# A minibinder against a bacterial RidA family protein

Target, a bacterial RidA family protein: MKKTGYNTENLGQLPWFNWGLDVSGAKDFFFVTGTCDYNHKGVIKNPNDPIGQTKQILAYMEEVFSQAGYTKQDIVAINWCVTKDVNPAQTRAILKVWEDYIDDLEVKPSGGTWKYIHALIDPGMMVELELILAR

Starting binder: SEAEFMIELIEDVKELVEALKNSGMPSEETYEQFKKSAEWFKEEAKKHPDNKELQKEVEEFAEAVDEYLAALLALNQ

A model of the two together, with the target as the first chain:
Amino acid sequence: MKKTGYNTENLGQLPWFNWGLDVSGAKDFFFVTGTCDYNHKGVIKNPNDPIGQTKQILAYMEEVFSQAGYTKQDIVAINWCVTKDVNPAQTRAILKVWEDYIDDLEVKPSGGTWKYIHALIDPGMMVELELILAR
Amino acid sequence: SEAEFMIELIEDVKELVEALKNSGMPSEETYEQFKKSAEWFKEEAKKHPDNKELQKEVEEFAEAVDEYLAALLALNQ
């Protein structure tokens, strides 16, 4: 498998994602279901803490995709949902958590779409992430 | 550390406040969001009460938001 980032100088230079990501020769794909900080007992471990929720979500997603032998090096795309209660400072903090998480990737994934939505499926959920992996 | 993370974050968001203020198009909606960010930084800084640099950064951010409001009010005159 080969990953090639594509960018344009007419869009900002951003070290934490590629504007386009070409994935060629991939044989296997893994699609992570939209994940919240919400465990099997219905507990949000980081109430009113969208940054903590993001960290917990990344840990849950890694638990899931590692069972199939994938690693974070295989991430090719992310998509974001945050509730309207996430303010601009918290948005930047969430992005920084992600940047730190992917900092050691040789080829950065596609950045996806950041969406501010009214609410997630249950009260107290402030962040929902979705990943696509390929190898 | 968490305090150093918060200081870097405050500086990043302060740059955004300044950039949008200097764009010539400040808005009430954006001001309200920056005000919420300032309130959140103030609450987070309570977790590190002995960190003088963090406390100063929180105060400077609040001042930047006040300057954003001043620019908004001047535009609407």
């Amino acid at each position: 498998m080969k990953k090639t980032g594509y960018n344009t100088e007419n869009l900002g230079q951003l070290p934490w994602f590629n504007w386009g990501l070409d994935v060629s020769g991939a044989k296997d794909f893994f699609f992570v279901t939209g994940t919240c900080d919400y465990n099997h007992k219905g507990v949000i471990k980081n109430p009113n803490d969208p940054i903590g929720q993001t960290k917990q979500i990344l840990a849950y997603m890694e638990e899931v995709f590692s069972q199939a032998g994938y690693t974070k090096q295989d991430i090719v795309a992310i998509n974001w949902c945050v509730t309207k209660d996430v303010n601009p400072a918290q948005t930047r903090a969430i992005l920084k958590v992600w940047e730190d998480y992917i900092d050691d990737l040789e080829v950065k994934p596609s950045g996806g779409t950041w969406k501010y939505i009214h609410a997630l499926i249950d009260p107290g959920m402030m962040v929902e992430l979705e990943l696509i992996l390929a190898r | 550390s968490e305090a150093e993370f918060m200081i870097e974050l405050i500086e990043d968001v302060k740059e955004l406040v300044e950039a949008l203020k200097n764009s010539g198009m400040p808005s009430e909606e954006t001001y309200e969001q920056f005000k919420k960010s300032a309130e959140w930084f103030k609450e987070e800084a309570k977790k590190h009460p002995d960190n003088k640099e963090l406390q100063k950064e929180v105060e400077e951010f609040a001042e930047a938001v006040d300057e954003y409001l001043a620019a908004l009010l001047a535009l609407n005159q």

All structures and binding outcomes described here are computed predictions, not measurements.

## Helix 2 and the target's Asn87 to Gln90 stretch

The first variant swaps Ser37 to Trp in the binder's helix 2. The serine hydrogen-bonds to the target's Asn87 and to the backbone of Ala89, against which it also rests. The swap is predicted to destabilize the complex severely. No reliable pose emerges, probably because an indole cannot fit where a small hydroxyl sits.

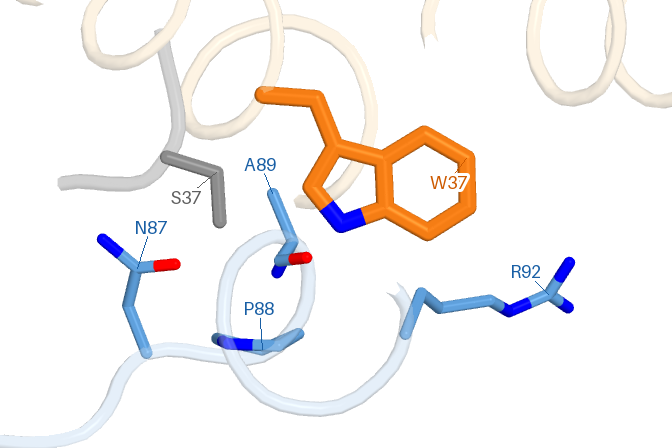
Ser37 to Trp near Asn87, Pro88 and Ala89, with the old side chain gray, the new one orange and target residues blue. Each close-up shows one of several predicted models, with close polar atoms joined by dashes; the text follows the consensus of the predictions, so the two can differ.

Next comes Trp40 to Tyr, replacing a ring that lies against the target's Ile51, Ala89 and Gln90. This scores below the baseline, the best design so far, and the binder's placement becomes uncertain. The smaller phenol may cover that patch less well.

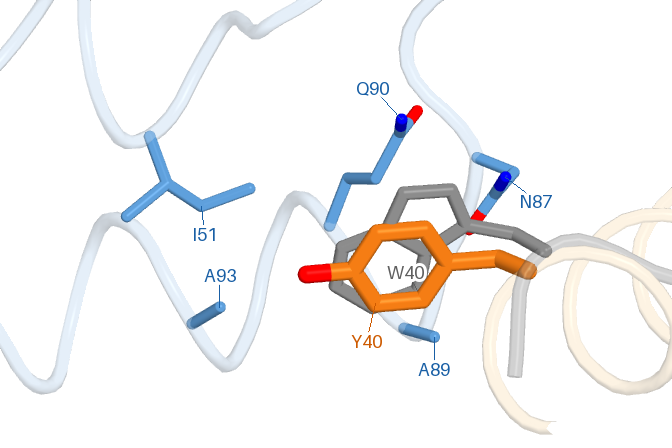
Trp40 to Tyr, with the target's Ile51, Ala89 and Gln90.

The binder's Gln33 leans on the target's Pro88. Swapping Gln33 to His is predicted to be very damaging. There is no dependable pose to inspect, but a stiff ring may adapt to the proline less easily than a flexible chain.

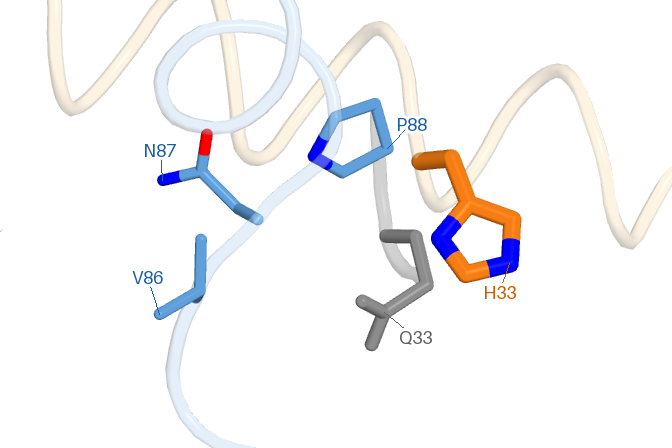
Gln33 to His beside the target's Val86, Asn87 and Pro88.

Ser37 to Gln puts a longer polar group at the site that bonds to the target's Asn87 and Ala89. The variant falls far below the baseline and has no settled binding mode. Glutamine can hydrogen-bond too, so length is the likely problem.

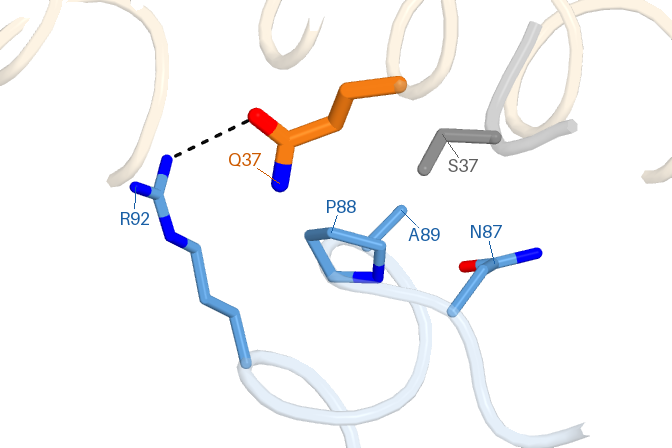
Ser37 to Gln, with the target's Asn87, Pro88 and Ala89.

One variant combines Leu16 to Gln, at a helix 1 position with no consistent target contact, and Gln33 to Asp, against the target's Pro88. The pair is predicted to be tolerated, scoring about level, and is not kept. Gln16 also makes no lasting contact and Asp33 still meets Pro88, which suggests that this contact does not require glutamine.

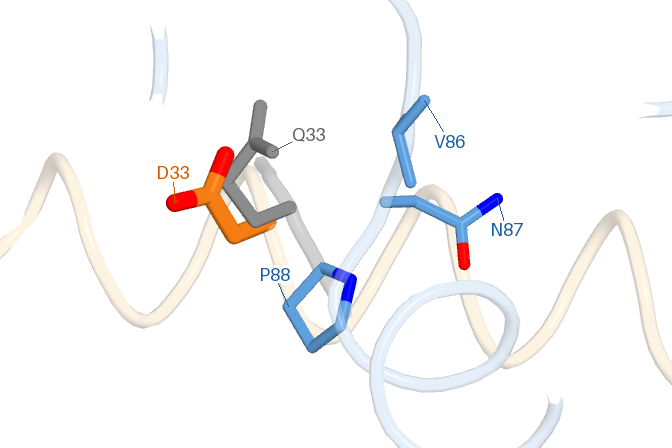
Gln33 to Asp near the target's Val86, Asn87 and Pro88.

## Helix 1 against the target helix

The binder's Leu9 sits against the target's Arg92 and Ala93. With Leu9 to Tyr, binding is predicted to be badly impaired. The binder cannot be placed with confidence, perhaps because the ring holds the helices apart.

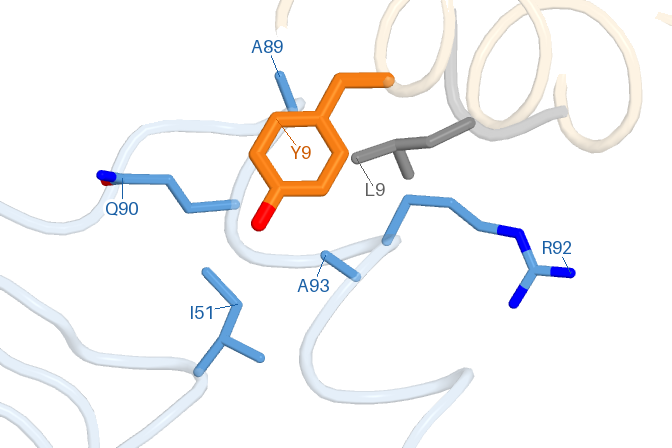
Leu9 to Tyr facing the target's Ala89, Arg92 and Ala93.

A turn along, Val13 to Tyr changes a residue touching the target's Ala89 and Arg92. This is predicted to destabilize the complex strongly, leaving no convincing pose. A valine-sized space probably cannot take an aromatic ring.

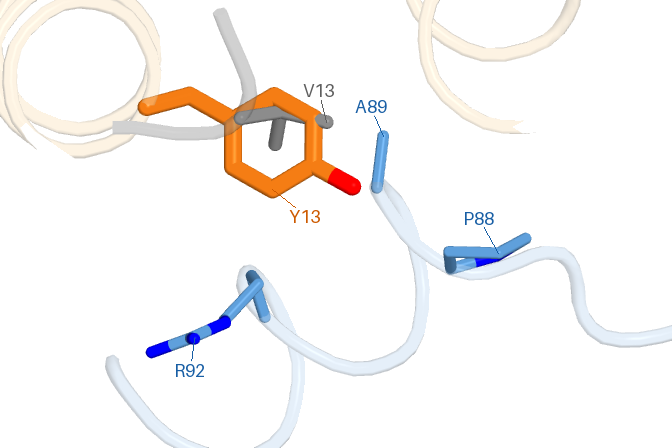
Val13 to Tyr, with the target's Pro88, Ala89 and Arg92.

Leu9 to Val shortens the side chain that meets the target's Arg92 and Ala93. The swap is predicted to improve binding and becomes the baseline. Val9 keeps those contacts and adds Lys96, while the binder's Phe5 reaches Val97 and its Glu8 now lies against Lys96, already its salt-bridge partner. Less bulk seems to let helix 1 settle closer, consistent with the tyrosine result.

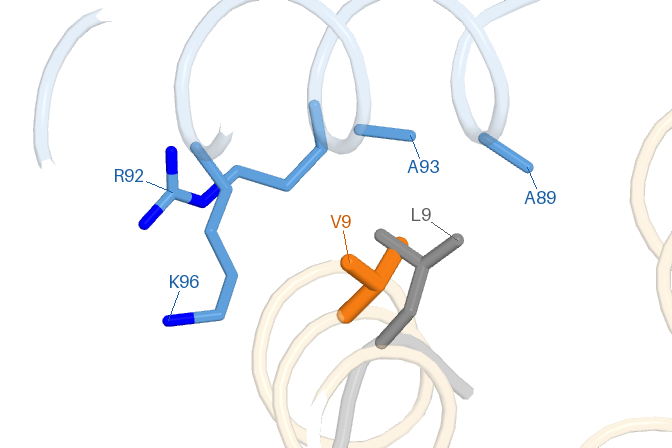
Leu9 to Val beside the target's Arg92, Ala93 and Lys96.

## Helix 2 beside Asn87 and Pro88

The binder's Lys36 only grazes the target's Asn87. Swapping Lys36 to Ala leaves predicted binding essentially unchanged, so the lysine stays. Alanine brushes Asn87 just as lightly, suggesting that the long charged chain contributes little.

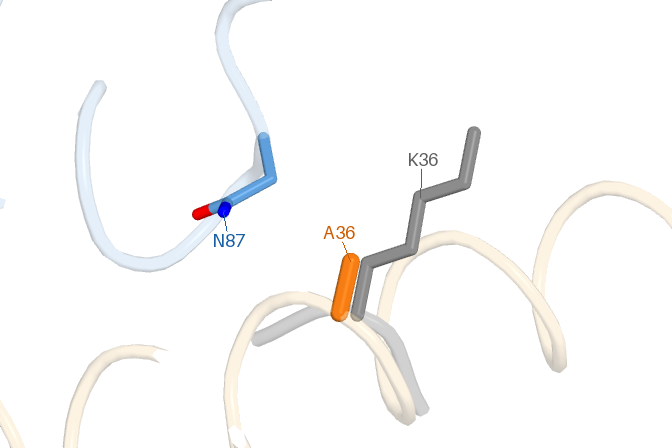
Lys36 to Ala next to the target's Asn87.

Gln33 to Arg, at the target's Pro88, is paired with Ser37 to Ala, at the residue bonded to Asn87 and Ala89. Together they score below the baseline. Arg33 retains Pro88 and Ala37 still rests on Ala89, but the serine's hydrogen bonds are gone, a plausible cause of the drop.

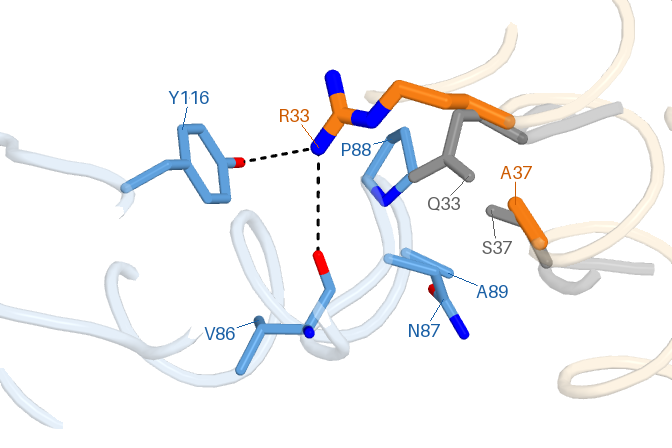
Gln33 to Arg and Ser37 to Ala, with the target's Asn87, Pro88, Ala89 and Tyr116.

Ser37 to Ala alone removes the hydroxyl that bonds to the target's Asn87 and Ala89. It is predicted to be severely damaging. Ala37 hardly reaches either residue, and the binder's Val9 loses Arg92 and Lys96 while its Phe34 leaves Pro88, although Phe5 picks up Ile51. The hydroxyl appears to position the whole binder. The milder loss in the preceding pair hints that Arg33 partly compensates.

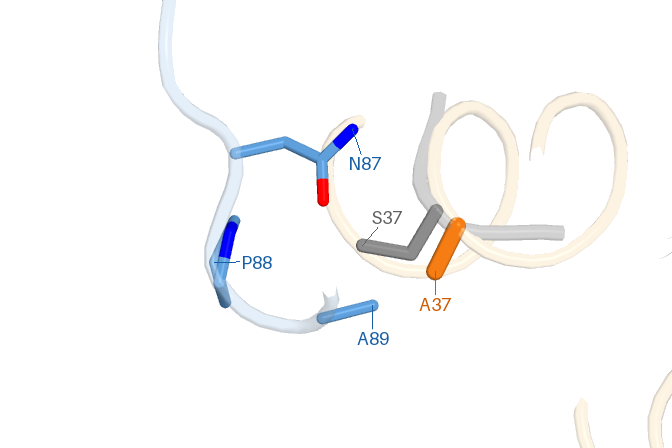
Ser37 to Ala beside the target's Asn87, Pro88 and Ala89.

## Position 5 and the surface around Pro88

Phe5 to Val alters the binder's contact with the target's Ala93, Lys96 and Val97, and an accompanying Phe34 to Asn alters one with Pro88. The variant scores far below the baseline, with no trustworthy pose. Lost nonpolar surface is a likely reason, though the two swaps cannot be separated.

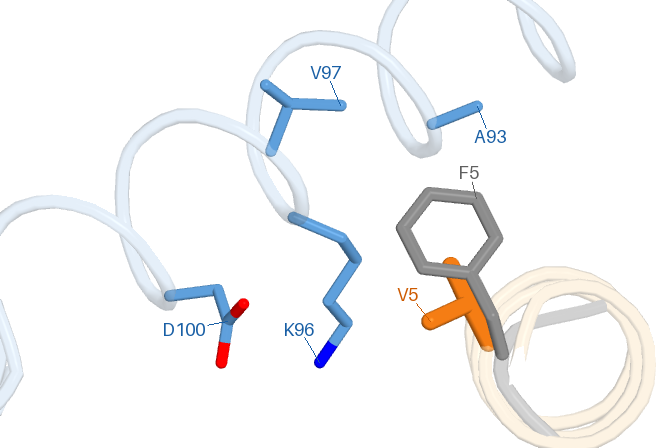
Phe5 to Val, with the target's Ala93, Lys96 and Val97.

Phe5 to Gln changes the same patch, this time with Glu8 to Pro, at the salt bridge to the target's Lys96. The combination is predicted to impair binding. Gln5 merely skims the target's Asp100, and Pro8 has no steady partner. Lost packing, the missing charge pair or proline's distortion of the helix could each contribute.

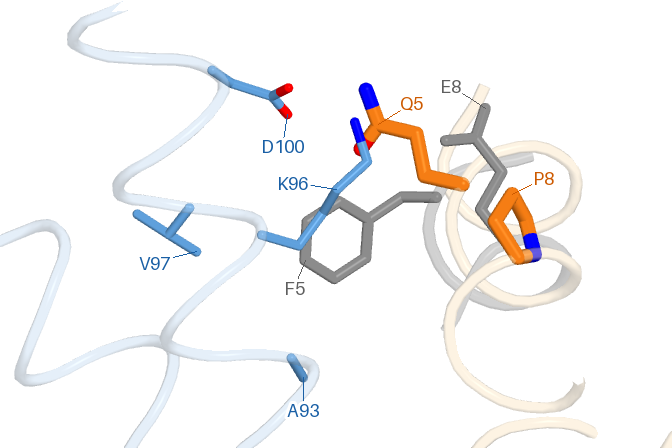
Phe5 to Gln and Glu8 to Pro near the target's Ala93, Lys96, Val97 and Asp100.

Gln33 to Tyr revisits the contact with the target's Pro88 and is predicted to destabilize the complex greatly. Tyr33 still touches the proline, but the binder's Phe34 no longer does, its Ser37 loses the bond to Asn87, and its Val9 loses Arg92. As with histidine, a ring here seems a poor fit, and this one may displace its neighbors.

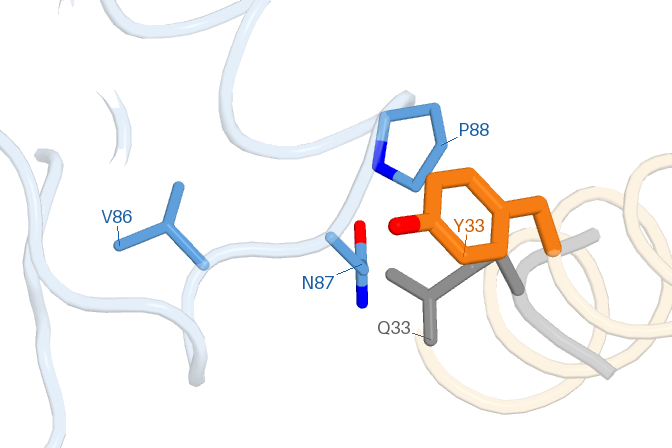
Gln33 to Tyr beside the target's Val86, Asn87 and Pro88.

Lys36 to Tyr places a ring where the lysine lightly brushes the target's Asn87. A large loss of binding is predicted. Tyr36 makes the same faint contact, while the binder's Phe34 comes off Pro88. The ring may nudge helix 2 in a way alanine does not, but the contacts explain little of so large a drop.

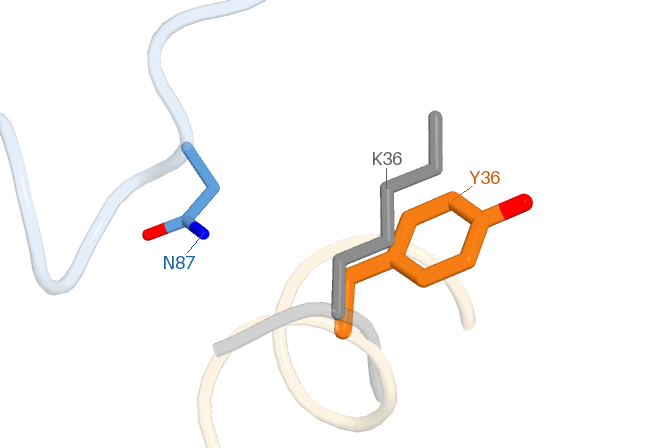
Lys36 to Tyr next to the target's Asn87.

Gln33 to Arg, at the target's Pro88, now comes with Phe41 to Leu, at a residue resting on Ala89. The pair is predicted to be advantageous, and both swaps enter the baseline. Arg33 keeps Pro88, hydrogen-bonds to the backbone of the target's Val86, and both packs against and bonds to Tyr116. Leu41 preserves the Ala89 contact. Arginine's reach is an attractive explanation, but neither swap is tested alone.

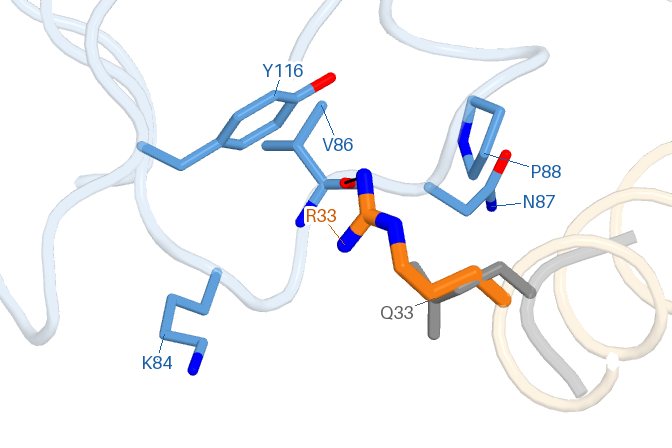
Gln33 to Arg, with the target's Val86, Pro88 and Tyr116.

Phe5 to Tyr adds a hydroxyl to the ring lying on the target's Ala93, Lys96 and Val97. It scores below the baseline. Tyr5 bonds to the backbone of Ala93 and Val97 but packs only against Lys96. Elsewhere, the binder's Val9 gains Ala89 and its Asp12 forms a salt bridge with Lys96. The new polar contacts apparently do not repay the lost nonpolar packing.

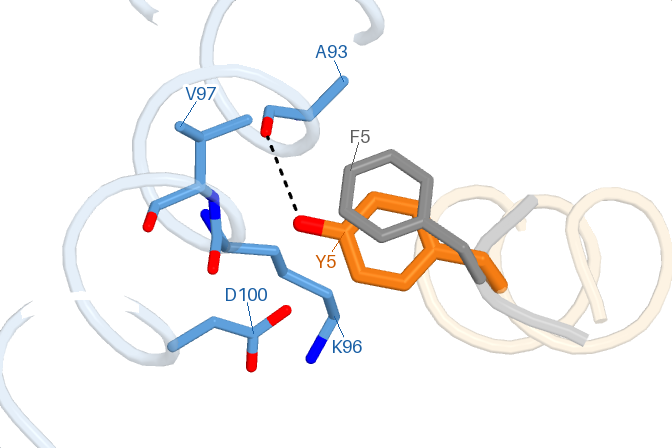
Phe5 to Tyr beside the target's Ala93, Lys96 and Val97.

Phe5 to Tyr, on that same patch, is then combined with Ser37 to Asp, at the hydrogen bonds to the target's Asn87 and Ala89. This is predicted to be highly damaging, and no clear pose results. The loss exceeds that with Tyr5 alone, suggesting that a charged carboxylate is a poor substitute for the serine hydroxyl.

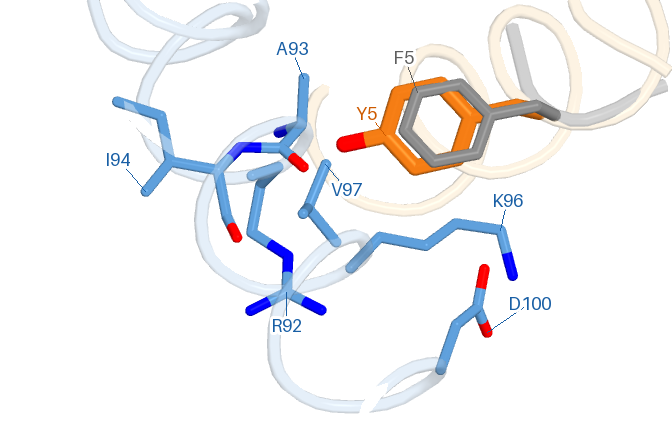
Phe5 to Tyr near the target's Ala93, Lys96 and Val97, with the variant laid onto the earlier design's pose.

## The whole interface

The best design carries Leu9 to Val, Gln33 to Arg and Phe41 to Leu. It scores far above the start, and its interface is predicted with confidence.

Final binder: SEAEFMIEVIEDVKELVEALKNSGMPSEETYERFKKSAEWLKEEAKKHPDNKELQKEVEEFAEAVDEYLAALLALNQ

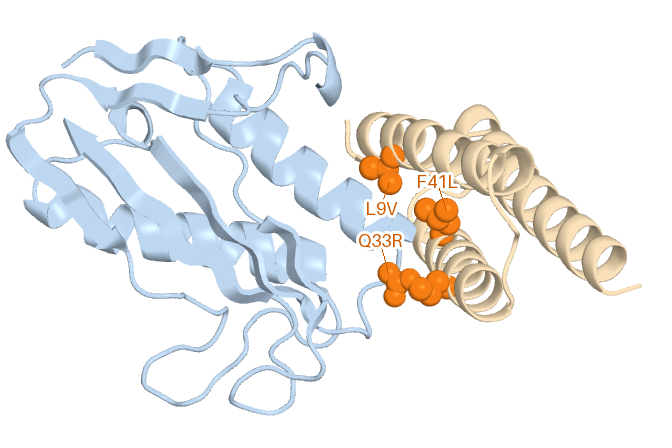
The final complex, with the target pale blue, the binder pale orange and side chains that differ from the start as orange spheres.

On helix 2, the predictions favor serine at position 37, bonded to the target's Asn87 and Ala89; every variant replacing it scores lower. Trp40 covers the target's Ile51, Ala89 and Gln90, with Phe34 on Pro88 and Leu41 on Ala89. At position 33, a long, flexible arginine reaches the target's Val86 and Tyr116, although its predicted gain is shared with Leu41.

On helix 1, they favor compact valines at positions 9 and 13, against the target's Pro88 to Ala93 stretch, and a nonpolar phenylalanine at position 5, on Ala93, Lys96 and Val97. The binder's acidic Glu8 and Asp12 pair with the target's Lys96 and Arg92, respectively.

The predictions argue against aromatic rings at binder positions 9, 13, 33 and 36, against tyrosine in place of Phe5 or Trp40, and against enlarging Ser37 or removing its hydroxyl.